Scientist: What surface of KorC, from Enterobacterales, does this antibody Fv cover?

Colleague: A mostly helical one, where charged side chains surround exposed hydrophobic residues. The complexes are computer models, and every binding outcome is predicted from them, not measured.

Scientist: The target sequence is: MSKAKEQLARESAIAEGLNPNTLLPFSSGWERPAGEDMRIILRMAGFTGSMAANYAGVEARQIRRWVAGEPPATYAGWCLLVVAAGLGYIPQ

The starting heavy chain (HC) and light chain (LC) are: VH: QVQLVQSGAEVKKPGASVKVSCKGSGYKLFLFIIHWVRQAPGQRLEWIGEIDPPLDKIKYNQKFKGRVTLTVDISASTAYMELSSLRSEDTAVYYCARERYALPARALDIWGQGTLVTVSS VL: DVVMTQSPLSLPVTPGEPASISCRSSQSLLDDLGDTYLNWYLQKPGQSPQLLIYGASNRFSGVPDRFSGSGSGTDFTLKISRVEAEDVGVYYCMQGFQYPLTFGQGTKVEIK

Computed backbone of the complex, before any changes:
Amino acid sequence: MSKAKEQLARESAIAEGLNPNTLLPFSSGWERPAGEDMRIILRMAGFTGSMAANYAGVEARQIRRWVAGEPPATYAGWCLLVVAAGLGYIPQ
Amino acid sequence: QVQLVQSGAEVKKPGASVKVSCKGSGYKLFLFIIHWVRQAPGQRLEWIGEIDPPLDKIKYNQKFKGRVTLTVDISASTAYMELSSLRSEDTAVYYCARERYALPARALDIWGQGTLVTVSS
Amino acid sequence: DVVMTQSPLSLPVTPGEPASISCRSSQSLLDDLGDTYLNWYLQKPGQSPQLLIYGASNRFSGVPDRFSGSGSGTDFTLKISRVEAEDVGVYYCMQGFQYPLTFGQGTKVEIK
């Protein structure tokens, strides 16, 4: 994915209502994604729950728990899904 | 105020092509998925296809067998549907409609006013 | 293709009375995240469709609370608790689960 395409994908996600602070580095004000943020990212990645689980290396029920916010996704799991959605790496 | 404004009615002969435009007003159309749906007189709504410009993805209803082309002009915030090799059964009102990722179930929340395309000899 | 079947196809109503429209899909519309891909639209005479209910049961912004949706899996219902004159038109269910996206036949609601 080119950087121009990544920037367009990020602009689209934010226009959809993605909390832009979920795209901040962990030490720079990262906010945990809510269920709405998860659904936007999963839709952009083209993932079913099972595809997301396989990609992130977690059980399928863990994806459902992340979508419910019980608990919210981990930073590492979130970063993987952000890459899969075409938004690129969260910078350091 | 967000809306989708479509081009005006078209009268075409069989074998011709038609290109219908759909302009986003009050928002950047190219940041969202745009669907095309048609309704022949007295018939149900029929999905034609969708274009997702940020992800560079297009999906077509196979019923149209390569006769339809969807594009987006980013600078004009306008989506286009071109349908070629027109037949009389293509006479319908053609709608564009927006899907948002944030709205569940792939719901179409904003629809254009419709464009009547009439195919007659 | 997922076949969407509505009943009744014609529904004459008296204003102030309830109305109920059924929609059945040929396969489950429930995904593995618990989301149901069933939506309802109203097409008033001479107008484009407008979204009423998304995800089987969620009322879209600005839709009066006399409209409600319910159902699971393959069987869905749209209810109007007290029909008003402005509710006339054709109601369509739509599935967003699988390509191609498909609509029901429509239910024409009209005042008797």
């Amino acid at each position: 994915m080119s950087k121009a395409k990544e920037q367009l994908a990020r602009e689209s996600a934010i226009a959809e209502g993605l909390n832009p602070n979920t795209l901040l580095p962990f030490s720079s004000g990262w906010e945990r994604p809510a269920g709405e943020d998860m659904r936007i990212i999963l839709r952009m990645a083209g993932f079913t729950g099972s595809m997301a689980a396989n990609y992130a290396g977690v059980e399928a029920r863990q994806i459902r728990r992340w979508v419910a916010g019980e608990p919210p996704a981990t930073y590492a799991g979130w970063c993987l899904l952000v890459v899969a959605a075409g938004l690129g790496y969260i910078p350091q | 105020q967000v809306q989708l404004v479509q081009s005006g009615a078209e009268v075409k002969k069989p074998g011709a092509s038609v290109k219908v435009s759909c302009k986003g007003s009050g928002y950047k159309l190219f940041l969202f998925i745009i669907h095309w749906v048609r309704q022949a007189p007295g018939q149900r709504l029929e999905w034609i296809g969708e274009i997702d410009p940020p992800l560079d993805k297009i999906k077509y209803n196979q019923k149209f067998k390569g006769r339809v082309t969807l594009t987006v002009d980013i600078s004009a915030s306008t989506a286009y549907m071109e349908l070629s090799s027109l037949r009389s059964e293509d006479t319908a009102v053609y709608y564009c409609a927006r899907e948002r990722y944030a709205l569940p179930a792939r719901a179409l929340d904003i629809w254009g006013q419709g464009t009547l395309v009439t195919v007659s000899s | 293709d997922v076949v969407m079947t509505q009943s009744p196809l014609s529904l004459p109503v008296t204003p102030g009375e309830p109305a109920s429209i059924s929609c059945r899909s040929s396969q489950s519309l429930l995904d593995d995240l618990g989301d149901t891909y069933l939506n309802w639209y109203l097409q008033k005479p001479g107008q484009s469709p407008q979204l009423l209910i998304y995800g089987a049961s969620n009322r879209f912004s600005g839709v009066p609370d006399r409209f409600s949706g319910s159902g699971s899996g393959t069987d869905f219902t749209l209810k109007i608790s007290r029909v008003e004159a402005e509710d006339v038109g054709v109601y369509y269910c739509m599935q967003g689960f699988q390509y191609p996206l498909t609509f029901g036949q429509g239910t024409k609601v009209e005042i008797k």

Numbering is sequential along each chain. Each candidate is made from, and compared with, the best design so far, called the reference. What do HC F30Y and HC P53L do together? F30 in CDR-H1 rests against target L8, which P53 in CDR-H2 only grazes.

Colleague: Predicted affinity rises, and both enter the reference. HC Y30 keeps the L8 contact, while the HC L53 backbone hydrogen-bonds to target K5. That bond may help, but neither substitution can be credited alone.

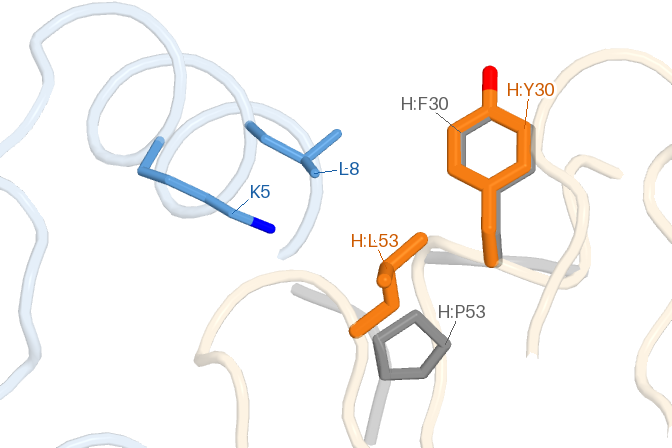
HC F30Y and P53L beside target K5 and L8, with old side chains gray, new ones orange and target residues blue. Here and below, any dashes link polar atoms that lie close in one sampled model; some don't hold up in repeat predictions, and the text doesn't count them.

Scientist: How about HC D56I with LC L33R? D56 in CDR-H2 forms a salt bridge with target K5, and L33 in CDR-L1 touches target G49.

Colleague: Predicted affinity falls, so the reference stands. The isoleucine still touches K5 and the arginine adds target L42, but the salt bridge disappears. That loss is a plausible cause, though either substitution could contribute.

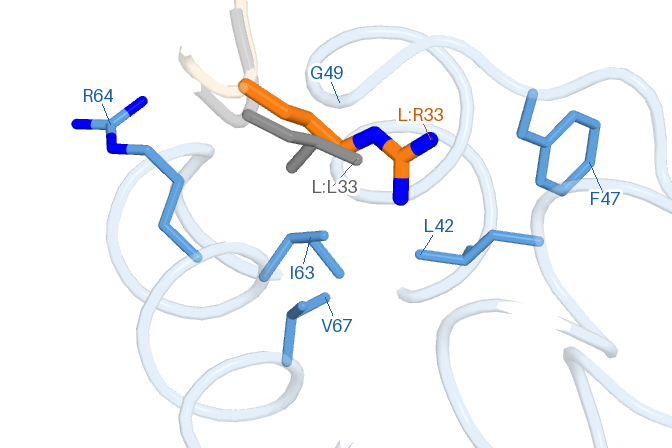
LC L33R with target L42, G49 and nearby residues.

Scientist: And LC D32S? This CDR-L1 aspartate lies against target T48 and G49 and hydrogen-bonds to the backbone of G49 and S50.

Colleague: The candidate's predicted affinity falls. Serine keeps only the bond to G49. Aspartate often caps the exposed backbone NH groups at the start of a helix, and serine probably does that less well here.

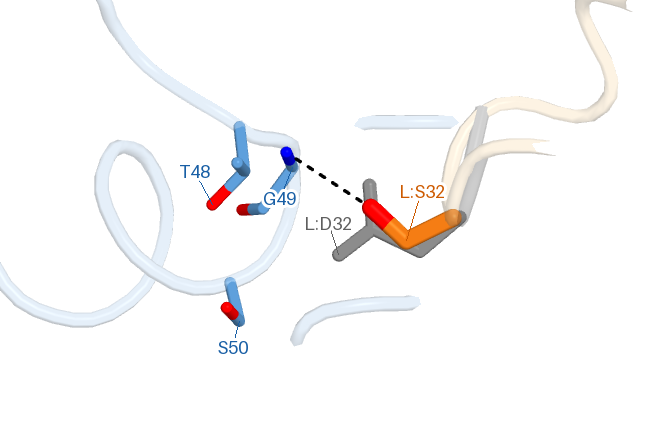
LC D32S with target T48, G49 and S50.

Scientist: What about HC R100A with HC A102G, in CDR-H3? R100 pairs with target E16, while A102 bonds to E16 through its backbone and touches target I40.

Colleague: Predicted affinity falls steeply. The modeled placement is too uncertain to give contacts. Losing the salt bridge and loosening the loop with glycine could both matter.

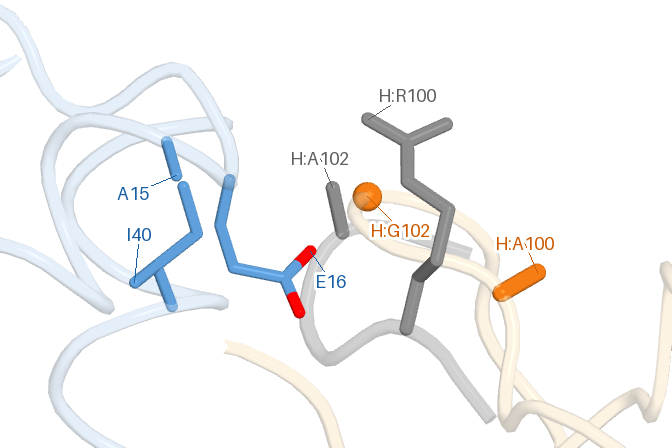
HC R100A and A102G overlaid on the reference pose, with target A15, E16 and I40.

Scientist: HC I33, in CDR-H1, only brushes target R43. What does I33P do?

Colleague: Predicted affinity rises, and this becomes the reference. Proline just grazes target E16, but HC R100 gains a hydrogen bond to the E16 backbone. The benefit may be indirect, through the shape of the loops.

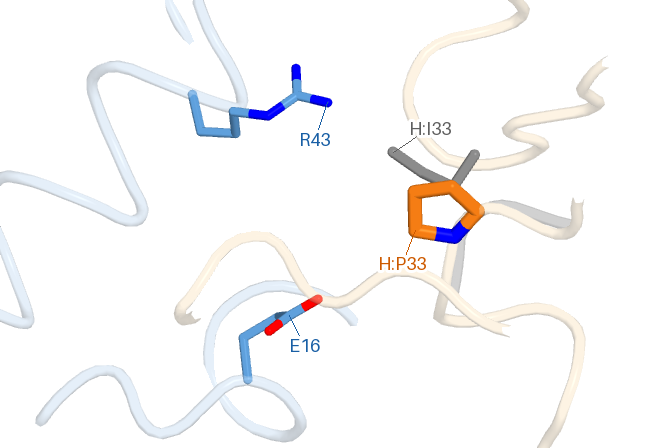
HC I33P with target E16 and R43.

Scientist: And HC A102K, where alanine meets target E16 and I40?

Colleague: It brings a fall in predicted affinity. Lysine keeps the backbone bond to E16 and trades the I40 contact for a salt bridge with target E36. The charge pair apparently fails to repay the loss of a compact hydrophobic fit.

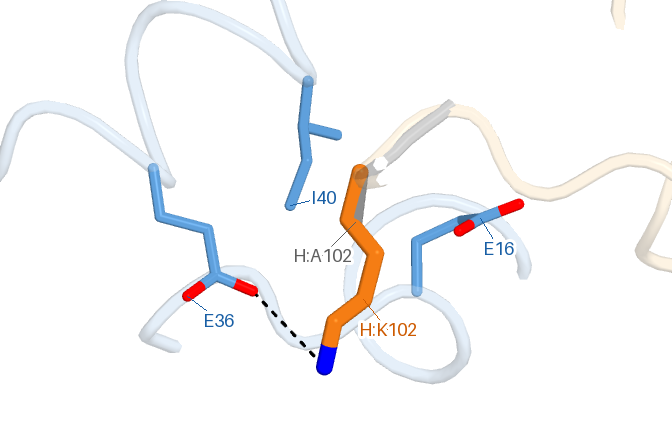
HC A102K with target E16, E36 and I40.

Scientist: HC L55, in CDR-H2, leans on target M44. What follows from L55I?

Colleague: Predicted affinity is about level, and the reference keeps leucine. Isoleucine also meets M44, suggesting that either hydrophobic shape serves.

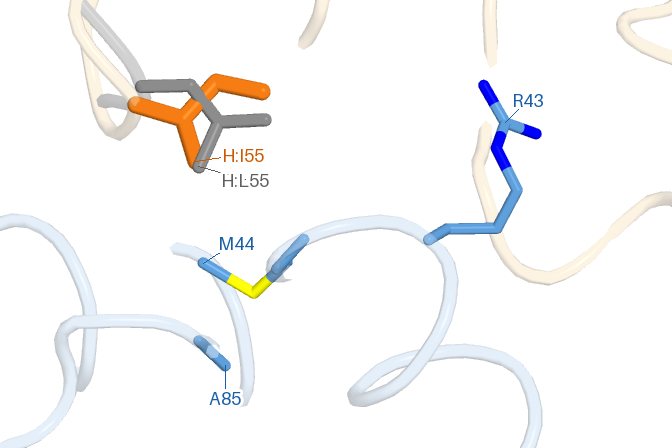
HC L55I with target R43, M44 and A85.

Scientist: What of HC L31F with LC D32Y? L31 in CDR-H1 covers target E11, S12 and A15, with a backbone bond to S12, and D32 holds target T48 to S50.

Colleague: Together they make predicted affinity fall. Phenylalanine adds target L8, and tyrosine reaches target I63 but loses the bonds to G49 and S50. LC L33 shifts from target G49 to R64, HC K28 loses its salt bridge with target E11, and HC R106 stops resting on target R43. The added bulk may disturb the polar contacts, though the two effects cannot be separated.

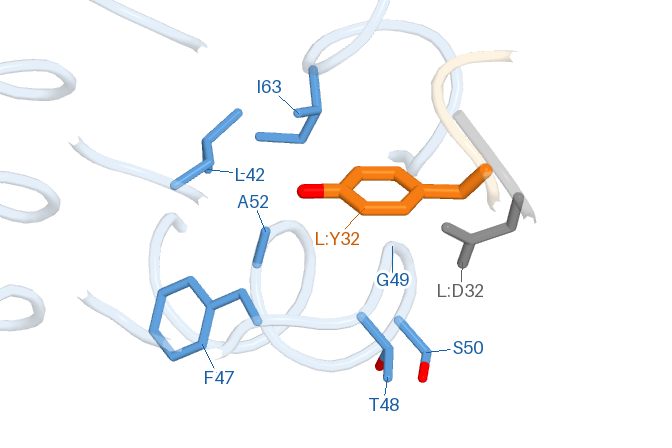
LC D32Y with target T48, G49, S50, I63 and their neighbors.

Scientist: And LC D32L alone, at that same T48 to S50 stretch?

Colleague: Predicted affinity falls sharply. Leucine touches only target S50. It is close to aspartate in size but its side chain cannot hydrogen-bond, which points to polarity as the missing property.

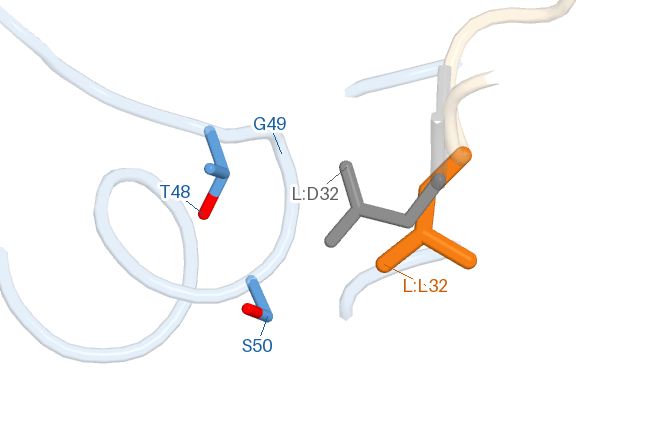
LC D32L with target T48, G49 and S50.

Scientist: HC P54, in CDR-H2, sits against target L8 and S12. How does P54W fare?

Colleague: There is a large fall in predicted affinity. Tryptophan instead meets target A9 and M44, bonding to the M44 backbone. HC Y30 leaves target L8, and HC L31 loses its bond to target S12 and its contact with A15. The large ring seems to push CDR-H1 out of position.

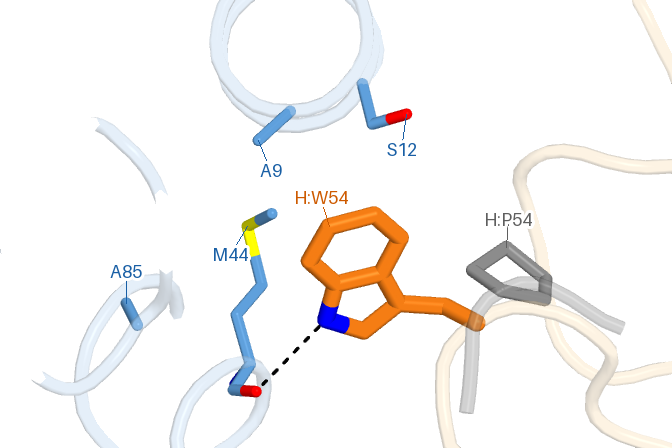
HC P54W with target A9, S12, M44 and A85, the old binder overlaid on the new pose.

Scientist: What about HC L31N, where leucine covers target E11, S12 and A15?

Colleague: Predicted affinity falls a long way. Asparagine keeps the same contacts, so they do not explain it. Partly burying a polar amide may be costly.

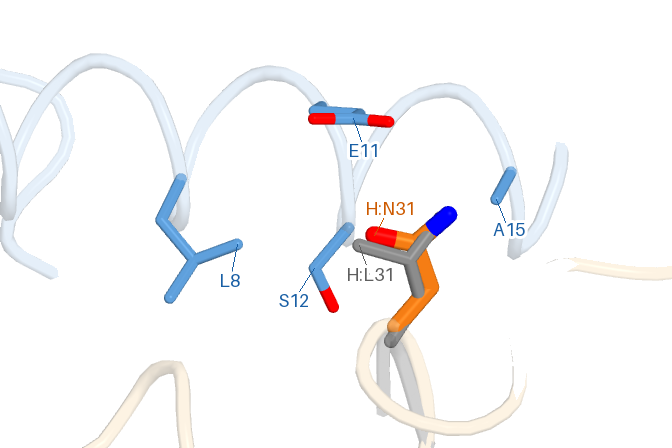
HC L31N with target L8, E11, S12 and A15.

Scientist: And HC K28R with HC L55Y? K28 in CDR-H1 pairs with target E11, and L55 touches target M44.

Colleague: Predicted affinity hardly changes, and neither is kept. Arginine preserves the salt bridge. Tyrosine keeps M44 and adds target M1, A9 and A85, bonding to the A85 backbone. Elsewhere, polar contacts to target K5 and R43 form, while HC L31 loses target A15, HC P54 loses target S12 and HC E99 loses its bridge to R43. Gains and losses may cancel.

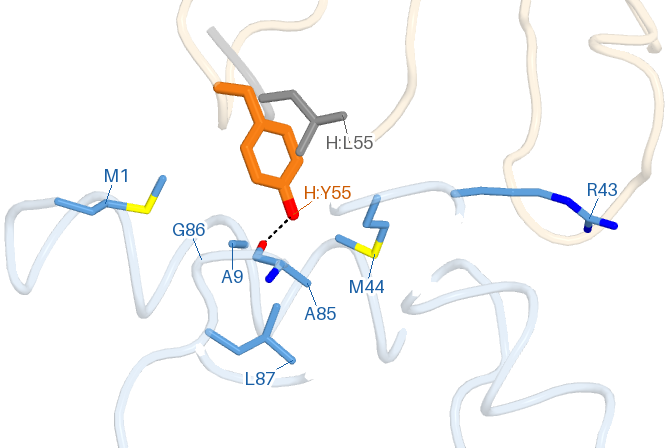
HC L55Y with target M1, A9, M44, A85 and their neighbors.

Scientist: What does LC D32R do, replacing the aspartate bonded to target G49 and S50?

Colleague: Predicted affinity falls heavily. Arginine only skims target S50 and R64, and HC R106 no longer rests on target R43. A long, positive side chain is probably a poor partner for backbone NH groups.

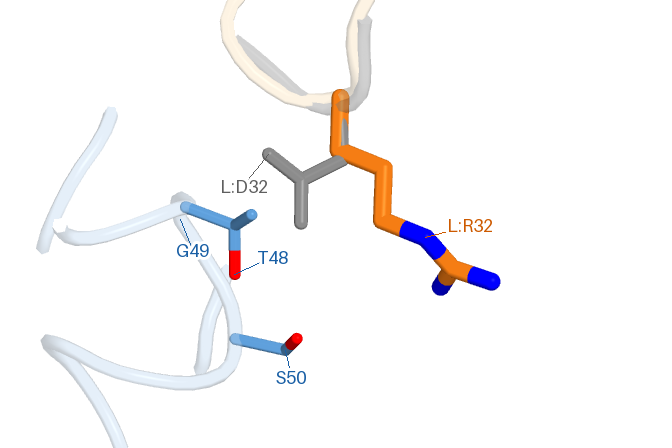
LC D32R with target T48, G49 and S50.

Scientist: HC R106, in CDR-H3, lies against target R43, and both are positive. What about R106G?

Colleague: This candidate falls in predicted affinity. Glycine makes no lasting contact. The HC R100 and L103 backbones gain bonds to R43, but HC L31 and P54 lose target A15 and L8, respectively. Lost packing and a floppier loop may outweigh the relief from repulsion.

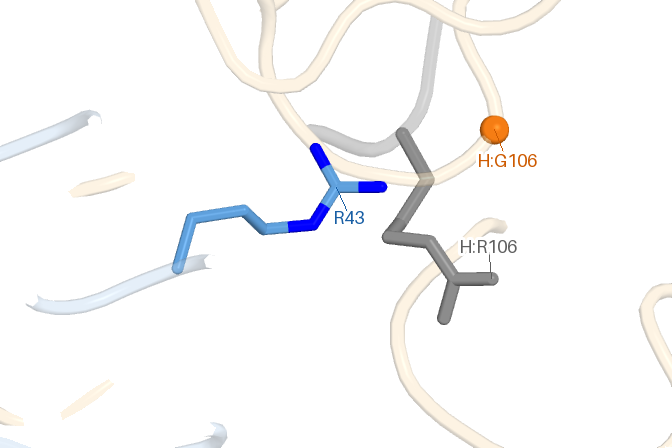
HC R106G with target R43.

Scientist: And HC R100S? The arginine holds both the side chain and the backbone of target E16.

Colleague: Predicted affinity falls. Serine hydrogen-bonds to E16 but cannot form the salt bridge, so charge and reach likely matter here.

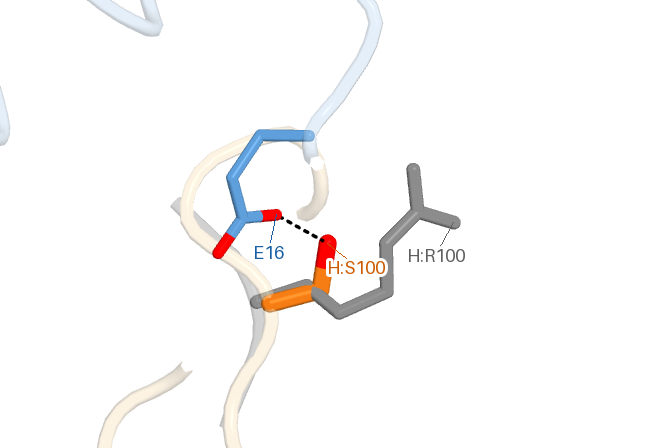
HC R100S with target E16.

Scientist: HC E99, in CDR-H3, forms a salt bridge with target R43. How does E99L fare?

Colleague: Predicted affinity rises, making this the reference. Leucine merely brushes target E16, but the HC Y101 and A102 backbones now bond to R43, and the LC L33 backbone to target R39. HC R106 no longer crowds R43. Removing the bridge may free R43 to settle against the loop's backbone.

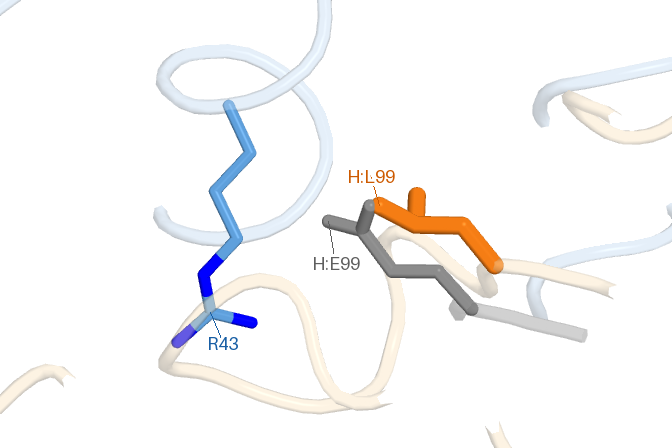
HC E99L with target R43.

Scientist: What about HC Y101E? This CDR-H3 tyrosine lies against target E16, R43 and M44, with backbone bonds to E16 and R43.

Colleague: Predicted affinity falls greatly, although all those contacts persist and so offer no explanation. Possibly glutamate fills the space less well than the ring and is repelled by E16.

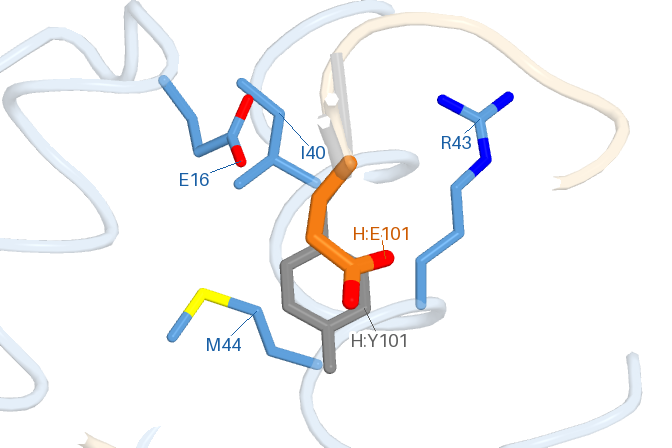
HC Y101E with target E16, I40, R43 and M44.

Scientist: Which candidate ranks highest overall?

Colleague: The one carrying HC F30Y, I33P, P53L and E99L, with a confidently modeled interface and predicted affinity far above the start. Its sequence is: VH: QVQLVQSGAEVKKPGASVKVSCKGSGYKLYLFPIHWVRQAPGQRLEWIGEIDLPLDKIKYNQKFKGRVTLTVDISASTAYMELSSLRSEDTAVYYCARLRYALPARALDIWGQGTLVTVSS VL: DVVMTQSPLSLPVTPGEPASISCRSSQSLLDDLGDTYLNWYLQKPGQSPQLLIYGASNRFSGVPDRFSGSGSGTDFTLKISRVEAEDVGVYYCMQGFQYPLTFGQGTKVEIK

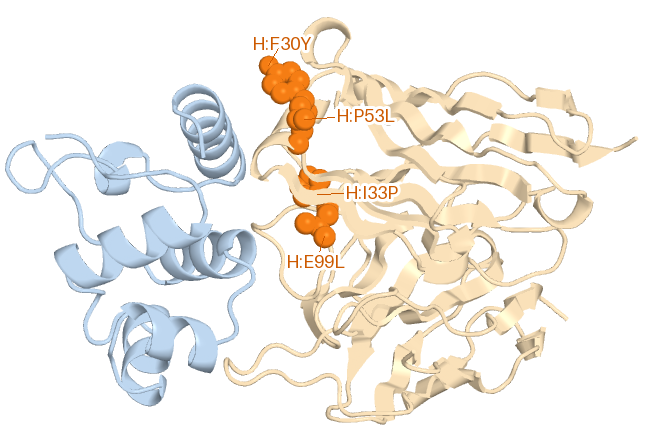
The final complex, with KorC pale blue, the binder pale orange and side chains that differ from the start as orange spheres.

Scientist: So what does this target want from a binder?

Colleague: The predictions favor a CDR-H3 that grips target E16, R43 and M44, with arginine at HC 100, tyrosine at HC 101 and a small alanine at HC 102. Along the target's first helix they favor leucine at HC 31 and compact proline at HC 54, flanked by HC K28 and D56 pairing with target E11 and K5. At LC 32 they favor aspartate against the backbone of target G49 and S50.

Proline at HC 33 and leucine at HC 99 seem to help indirectly, while HC 55 tolerates other hydrophobic shapes. The predictions disfavor a bulky ring at HC 54, a polar amide at HC 31, an acid at HC 101, glycine at HC 106, and a hydrophobic or positive side chain at LC 32.